The target is the chemotaxis protein CheW from an unclassified Armatimonadota bacterium: MTEVATTTDELQLVVFRLADEEFAVEVGQVQEIVEMLAITRLPRAPHFIKGIINLRGKILPVIDLRERLGLPEQCTEAQRIVITRLEDQSVGMIVDAVTEVLRIPQATIEPPPQMVSDVSGAYLRGIGRLDGRLLILMDLTKVLSTEDAEALVAQPGGSESSNNDGG

The starting design is a 68-residue minibinder: HLTVKEARRIFVRRWATFLDQLQRFYKRLAKGEVEDPEAELARIVAENTDPMEQALSDWQAAVRAARQ

The site is a largely hydrophobic surface including target Leu42, Pro46, Phe48, Ile49, Ile59, Pro61, Leu86 and Leu144, with polar groups from His47, Glu87, Gln89 and Glu147. The binder lays two helices across it. All structures and binding effects described here are computed, and none is measured. Each design is made from, and compared with, the best so far, called the baseline.

## Design 1: positions 53 and 59

Do glutamate 53 to asparagine and tryptophan 59 to tyrosine together improve, impair or maintain binding?

They are predicted to impair it. In the binder's second helix, Glu53 rests on target Pro46 and hydrogen-bonds to His47, while Trp59 lies against target Ser145. The variant cannot be placed reliably, and neither substitution can be blamed alone.

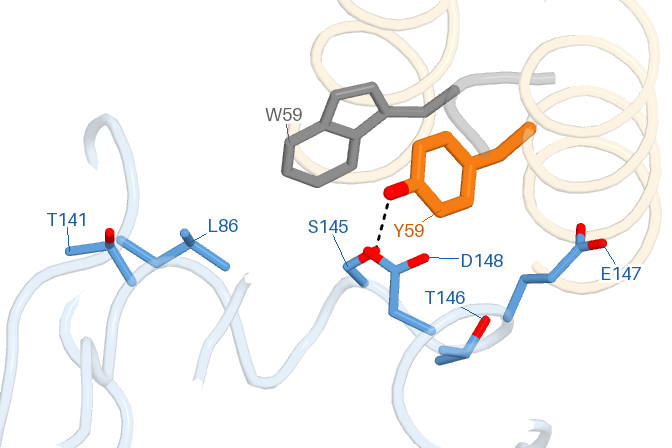
Tryptophan 59 (gray) to tyrosine (orange), near target Ser145, Thr146 and Glu147 (blue). The close-ups each come from a single predicted structure, whose polar contacts are dashed; a bond that most other predictions lack is treated as absent in the text.

## Design 2: position 8

Does the arginine 8 to tyrosine variant retain, exceed or fall short of the baseline's binding?

It retains about the same predicted binding and is not adopted. This first-helix position trades a salt bridge with target Glu87 for a hydrogen bond to its backbone and contact with target Leu86, perhaps an even exchange.

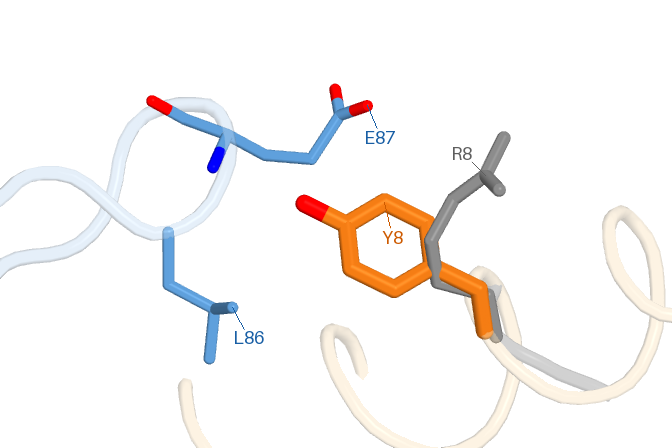
Arginine 8 to tyrosine, beside target Leu86 and Glu87.

## Design 3: position 64

Does arginine 64 to valine bring about stronger binding?

No; modelled binding roughly matches the baseline, which stays. The second helix loses its salt bridge to target Glu147, which valine hardly reaches, so that charge pair seems to contribute little.

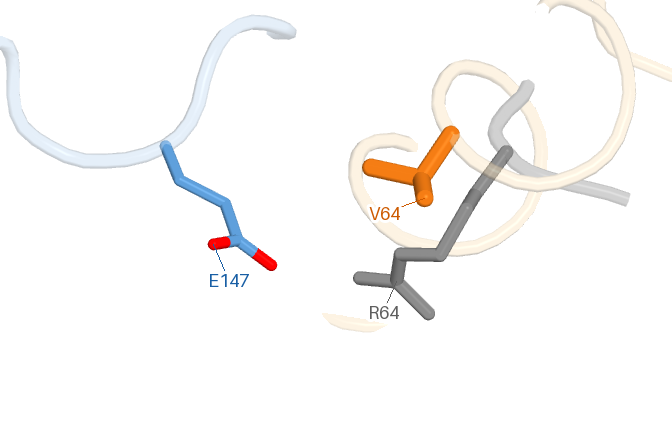
Arginine 64 to valine, near target Glu147.

## Design 4: position 52

How does the methionine 52 to alanine variant compare with the baseline in affinity?

Its predicted affinity falls short. Binder Met52 reaches from the second helix to target Pro46 and Phe48. The variant's placement is uncertain, but a methyl group is probably too small to cover this hydrophobic patch.

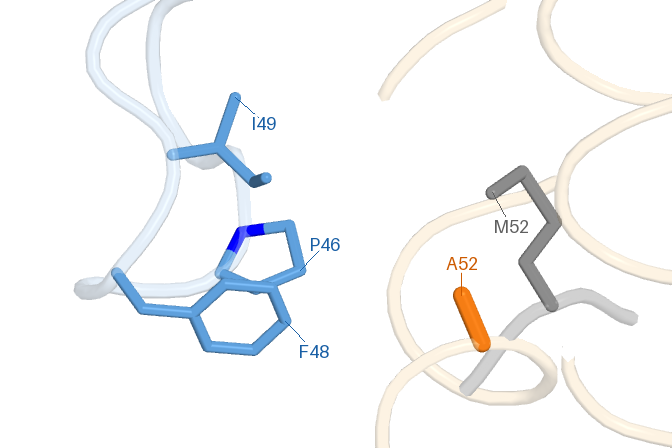
Methionine 52 to alanine, with target Pro46, Phe48 and Ile49.

## Design 5: positions 18 and 22

Do phenylalanine 18 to isoleucine and leucine 22 to histidine help, harm or preserve binding?

They are expected to harm it. On the first helix, Phe18 covers target Leu42 and Ile49, while Leu22 grazes target Leu42, Ile52 and Ile59. No dependable complex emerges. Losing the aromatic ring or adding a polar one among these nonpolar residues could be responsible.

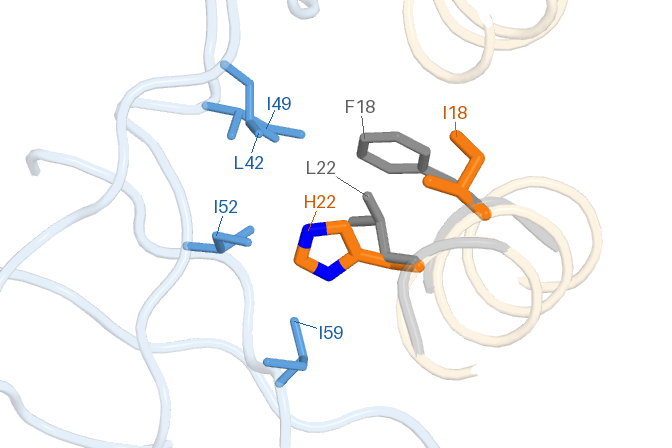
Phenylalanine 18 to isoleucine and leucine 22 to histidine, overlaid on the earlier pose with target Leu42, Ile49, Ile52 and Ile59.

## Design 6: positions 8 and 23

With arginine 8 to tyrosine and glutamine 23 to asparagine, does binding equal, exceed or trail the baseline's?

Predicted binding exceeds it, and both substitutions carry forward. First-helix Gln23 hydrogen-bonds to the backbone of target Gly57 and Ile59; Asn23 keeps the bond and packing at Ile59 only. Binder Tyr8 lies on target Leu86 and Glu87. Among other shifts, binder Trp59 gains target Leu144 and binder Phe18 loses target Leu42. Since Tyr8 alone changes little, the gain probably involves the shorter amide, possibly in cooperation with the tyrosine.

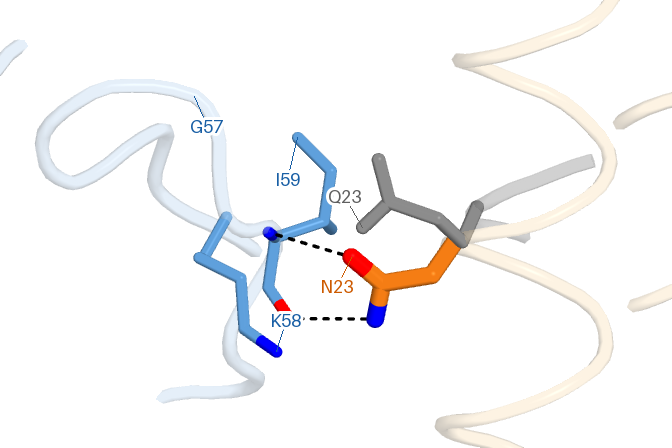
Glutamine 23 to asparagine, beside target Gly57, Lys58 and Ile59.

## Design 7: position 23

Does asparagine 23 to histidine strengthen binding?

No, predicted binding weakens greatly, and the binder finds no convincing placement. Histidine can form hydrogen bonds, but its ring may not meet the backbone of target Ile59 as the amide does.

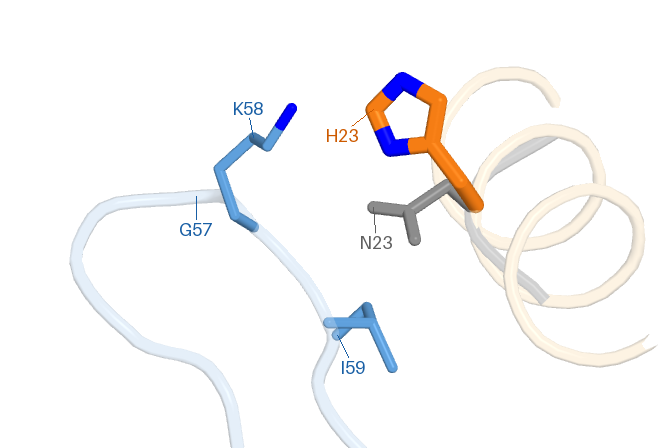
Asparagine 23 to histidine, overlaid on the earlier pose near target Gly57 and Ile59.

## Design 8: positions 18 and 41

How does affinity compare after phenylalanine 18 to tyrosine and leucine 41 to isoleucine?

It is computed to fall far below the baseline's. Binder Phe18 contacts target Ile49, and second-helix Leu41 contacts target Leu42. The new arrangement is unresolved; a buried hydroxyl, altered branching or both might spoil this nonpolar fit.

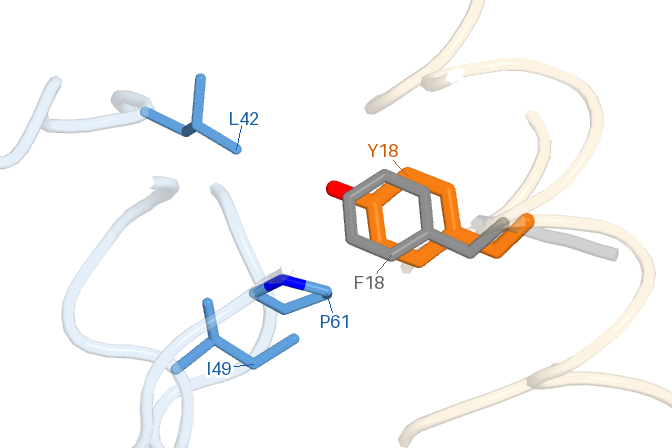
Phenylalanine 18 to tyrosine, overlaid on the earlier pose with target Leu42, Ile49 and Pro61.

## Design 9: position 23

Does asparagine 23 to valine improve, impair or maintain binding?

It severely impairs predicted binding, leaving no trustworthy structure. Valine's side chain cannot hydrogen-bond to target Ile59, which suggests that hydrophobic contact is not enough here.

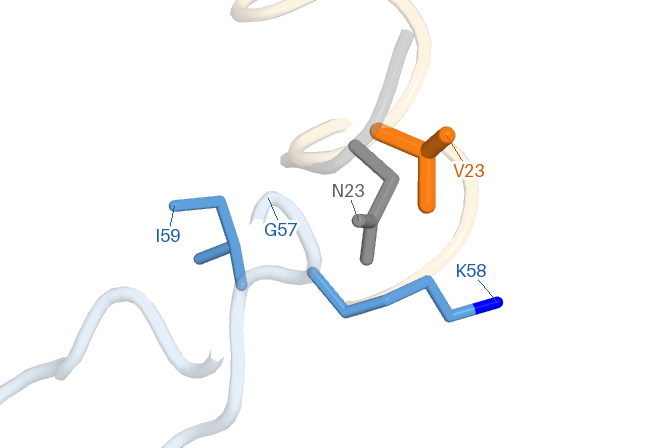
Asparagine 23 to valine, overlaid on the earlier pose near target Gly57 and Ile59.

## Design 10: position 23

Does the asparagine 23 to tryptophan variant retain, exceed or fall short of the baseline's binding?

It is predicted to fall far short, with its position on the target unclear. The bulky indole probably cannot fit where the small amide meets target Ile59.

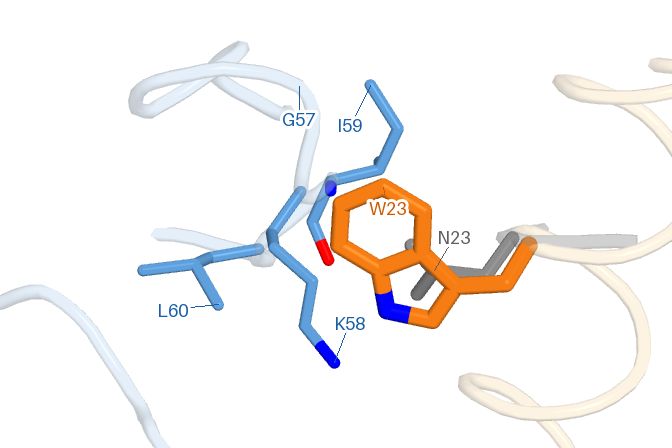
Asparagine 23 to tryptophan, overlaid on the earlier pose along target Gly57 to Leu60.

## Design 11: position 15

Does tryptophan 15 to leucine bring about stronger binding?

Yes, stronger binding is predicted, and this becomes the baseline. First-helix Trp15 spreads over target Phe48, Ile49, Pro61, Ile63, Leu86, Gln89 and Val91, whereas leucine only brushes Pro61, Leu86, Gln89 and Val91. The contacts do not explain the gain, though a smaller side chain might let the helix settle more comfortably.

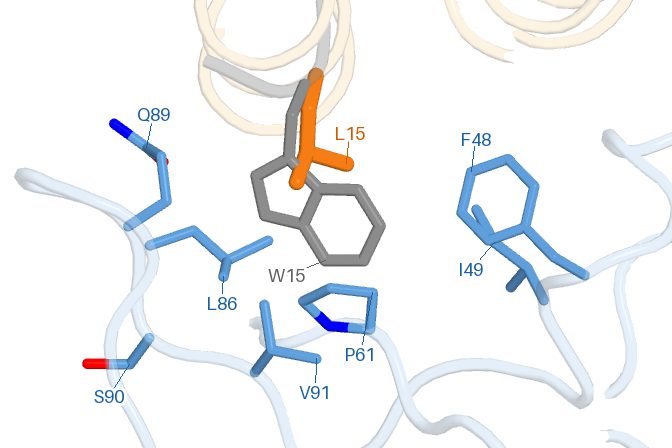
Tryptophan 15 to leucine, among target Phe48, Pro61, Leu86, Gln89 and Val91.

## Design 12: position 56

How does the leucine 56 to serine variant compare in affinity?

Its modelled affinity is far lower. Second-helix Leu56 sits against target Phe48 and Leu144. No reliable geometry is found for serine, which is small and polar and would probably leave these hydrophobic residues poorly covered.

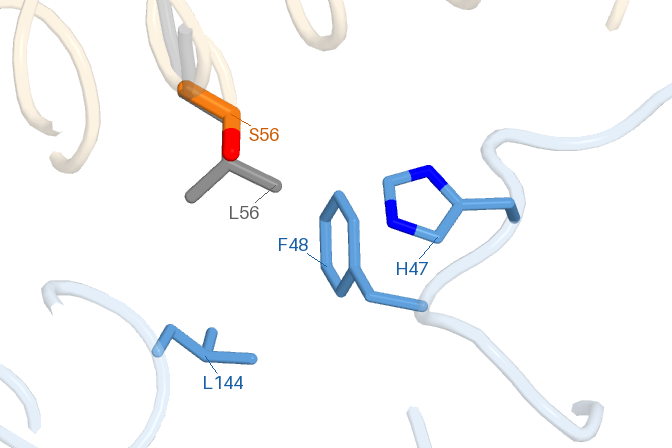
Leucine 56 to serine, overlaid on the earlier pose with target His47, Phe48 and Leu144.

## Design 13: positions 16 and 23

Do alanine 16 to histidine and asparagine 23 to leucine help, harm or preserve binding?

They are expected to harm it greatly, and the complex is poorly defined. Histidine may crowd target Gln89, which binder Ala16 touches, while leucine cannot reproduce the hydrogen bond to target Ile59. Their effects cannot be separated.

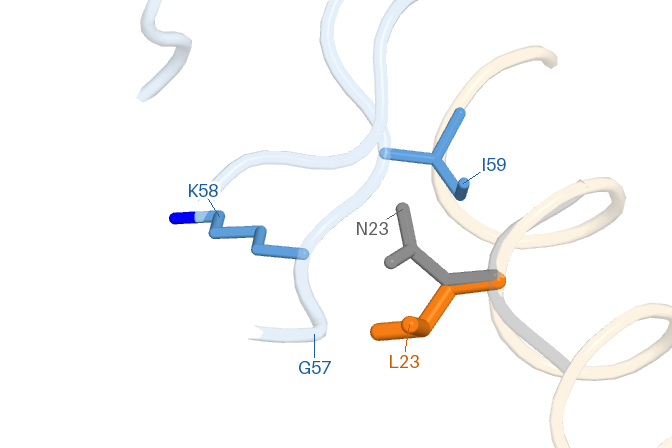
Asparagine 23 to leucine, overlaid on the earlier pose near target Gly57 and Ile59.

## Design 14: position 53

With glutamate 53 to aspartate, does binding equal, exceed or trail the baseline's?

Computed binding trails it. Aspartate still touches target Pro46 but loses glutamate's packing and hydrogen bonds with target His47. The charge is unchanged, so reach appears to matter.

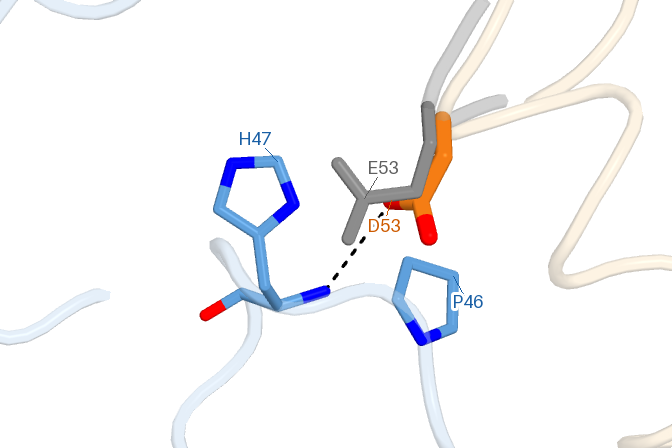
Glutamate 53 to aspartate, beside target Pro46 and His47.

## Design 15: position 18

Does phenylalanine 18 to tryptophan strengthen binding?

No, predicted binding weakens sharply, and no credible placement remains. Binder Phe18 nestles against target Leu42 and Ile49, in a space that may be too tight for the larger ring system.

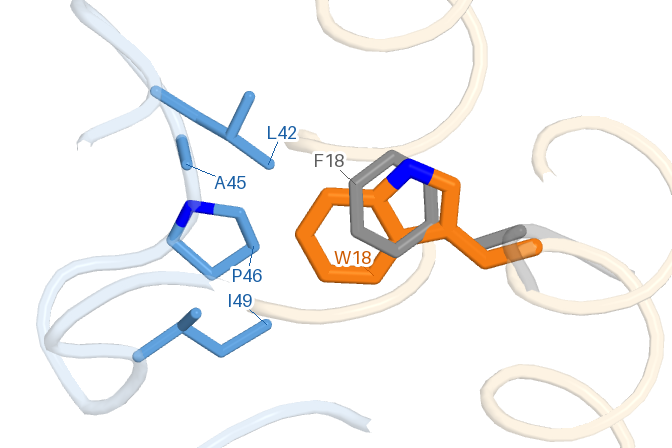
Phenylalanine 18 to tryptophan, overlaid on the earlier pose with target Leu42, Pro46 and Ile49.

## Design 16: positions 8 and 23

How does affinity compare after tyrosine 8 to lysine and asparagine 23 to alanine?

It is predicted to be far lower, with the new contacts uncertain. Lysine replaces the ring lying on target Glu87, and alanine removes the amide bonded to target Ile59. Earlier designs make position 23 the likelier cause, but this pair does not isolate it.

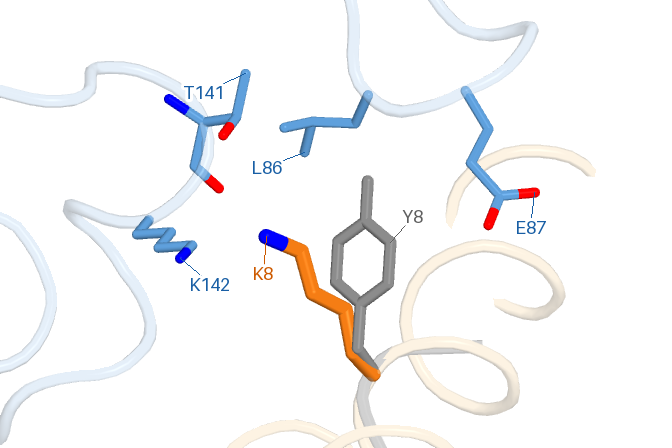
Tyrosine 8 to lysine, overlaid on the earlier pose near target Leu86 and Glu87.

## Design 17: position 19

Does leucine 19 to valine improve, impair or maintain binding?

It improves predicted binding and is carried forward. This first-helix position keeps its contact with target Pro61 and adds Gln89. Binder Leu15 also settles against target Gln89, while binder Glu53 loses its packing with target His47. The shorter side chain may allow a closer local fit.

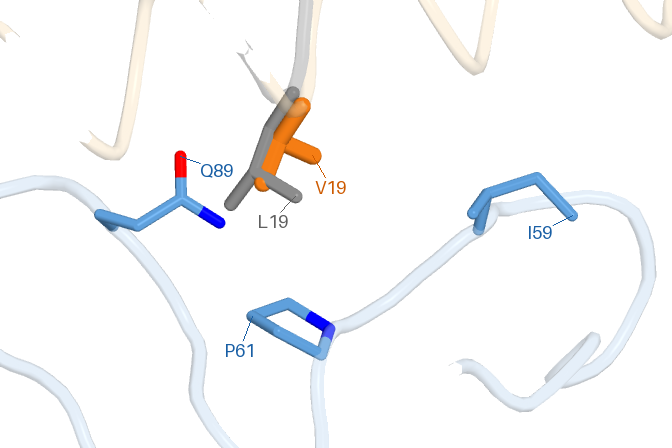
Leucine 19 to valine, with target Ile59, Pro61 and Gln89.

## Design 18: position 46

Does the alanine 46 to glutamate variant retain, exceed or fall short of the baseline's binding?

It retains similar modelled binding, and the baseline stands. Second-helix Ala46 has no consistent target contact, and glutamate only skims target Arg44, forming no salt bridge. Binder Val45 gains contact with that arginine and binder Arg67 shifts from target Asp118 to Gly121, with no evident net benefit.

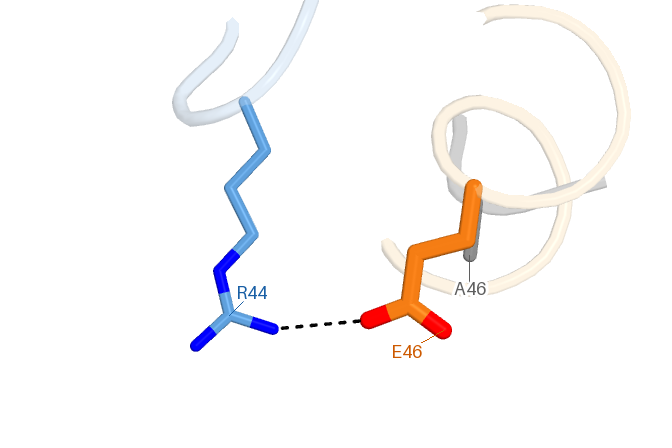
Alanine 46 to glutamate, near target Arg44.

Design 17 is the best overall, with far better predicted binding than the start. It carries arginine 8 to tyrosine, tryptophan 15 to leucine, leucine 19 to valine and glutamine 23 to asparagine.

Its sequence is: HLTVKEAYRIFVRRLATFVDQLNRFYKRLAKGEVEDPEAELARIVAENTDPMEQALSDWQAAVRAARQ

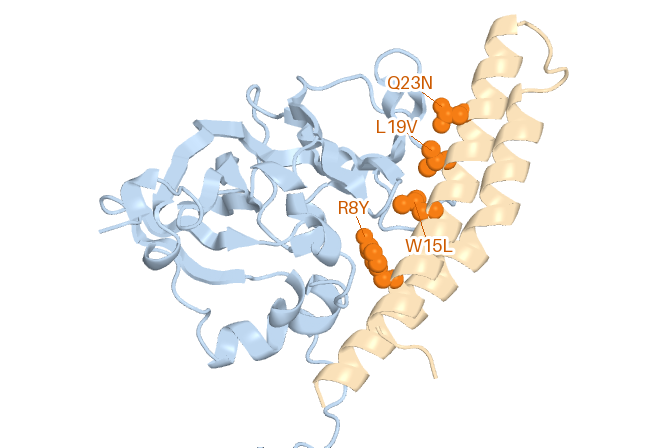
The final complex, with the target pale blue, the binder pale orange and the substituted side chains as orange spheres.

Against this target, the predictions favor a closely sized hydrophobic face with a polar anchor. Binder position 23 does best with asparagine, whose compact amide meets the backbone of target Ile59. Binder Phe18 suits target Leu42 and Ile49, while binder Met52 and Leu56 supply nonpolar bulk around target Pro46, Phe48 and Leu144. Near target Pro61 and Gln89, the binder's smaller Leu15 and Val19 are preferred, and position 53 favors glutamate over the shorter aspartate. Binder positions 8, 46 and 64 appear more tolerant, and the salt bridges at 8 and 64 seem dispensable. The predictions argue against rings or purely nonpolar side chains at 23, enlarging the ring at 18, and cutting back the hydrophobic side chains at 52 and 56.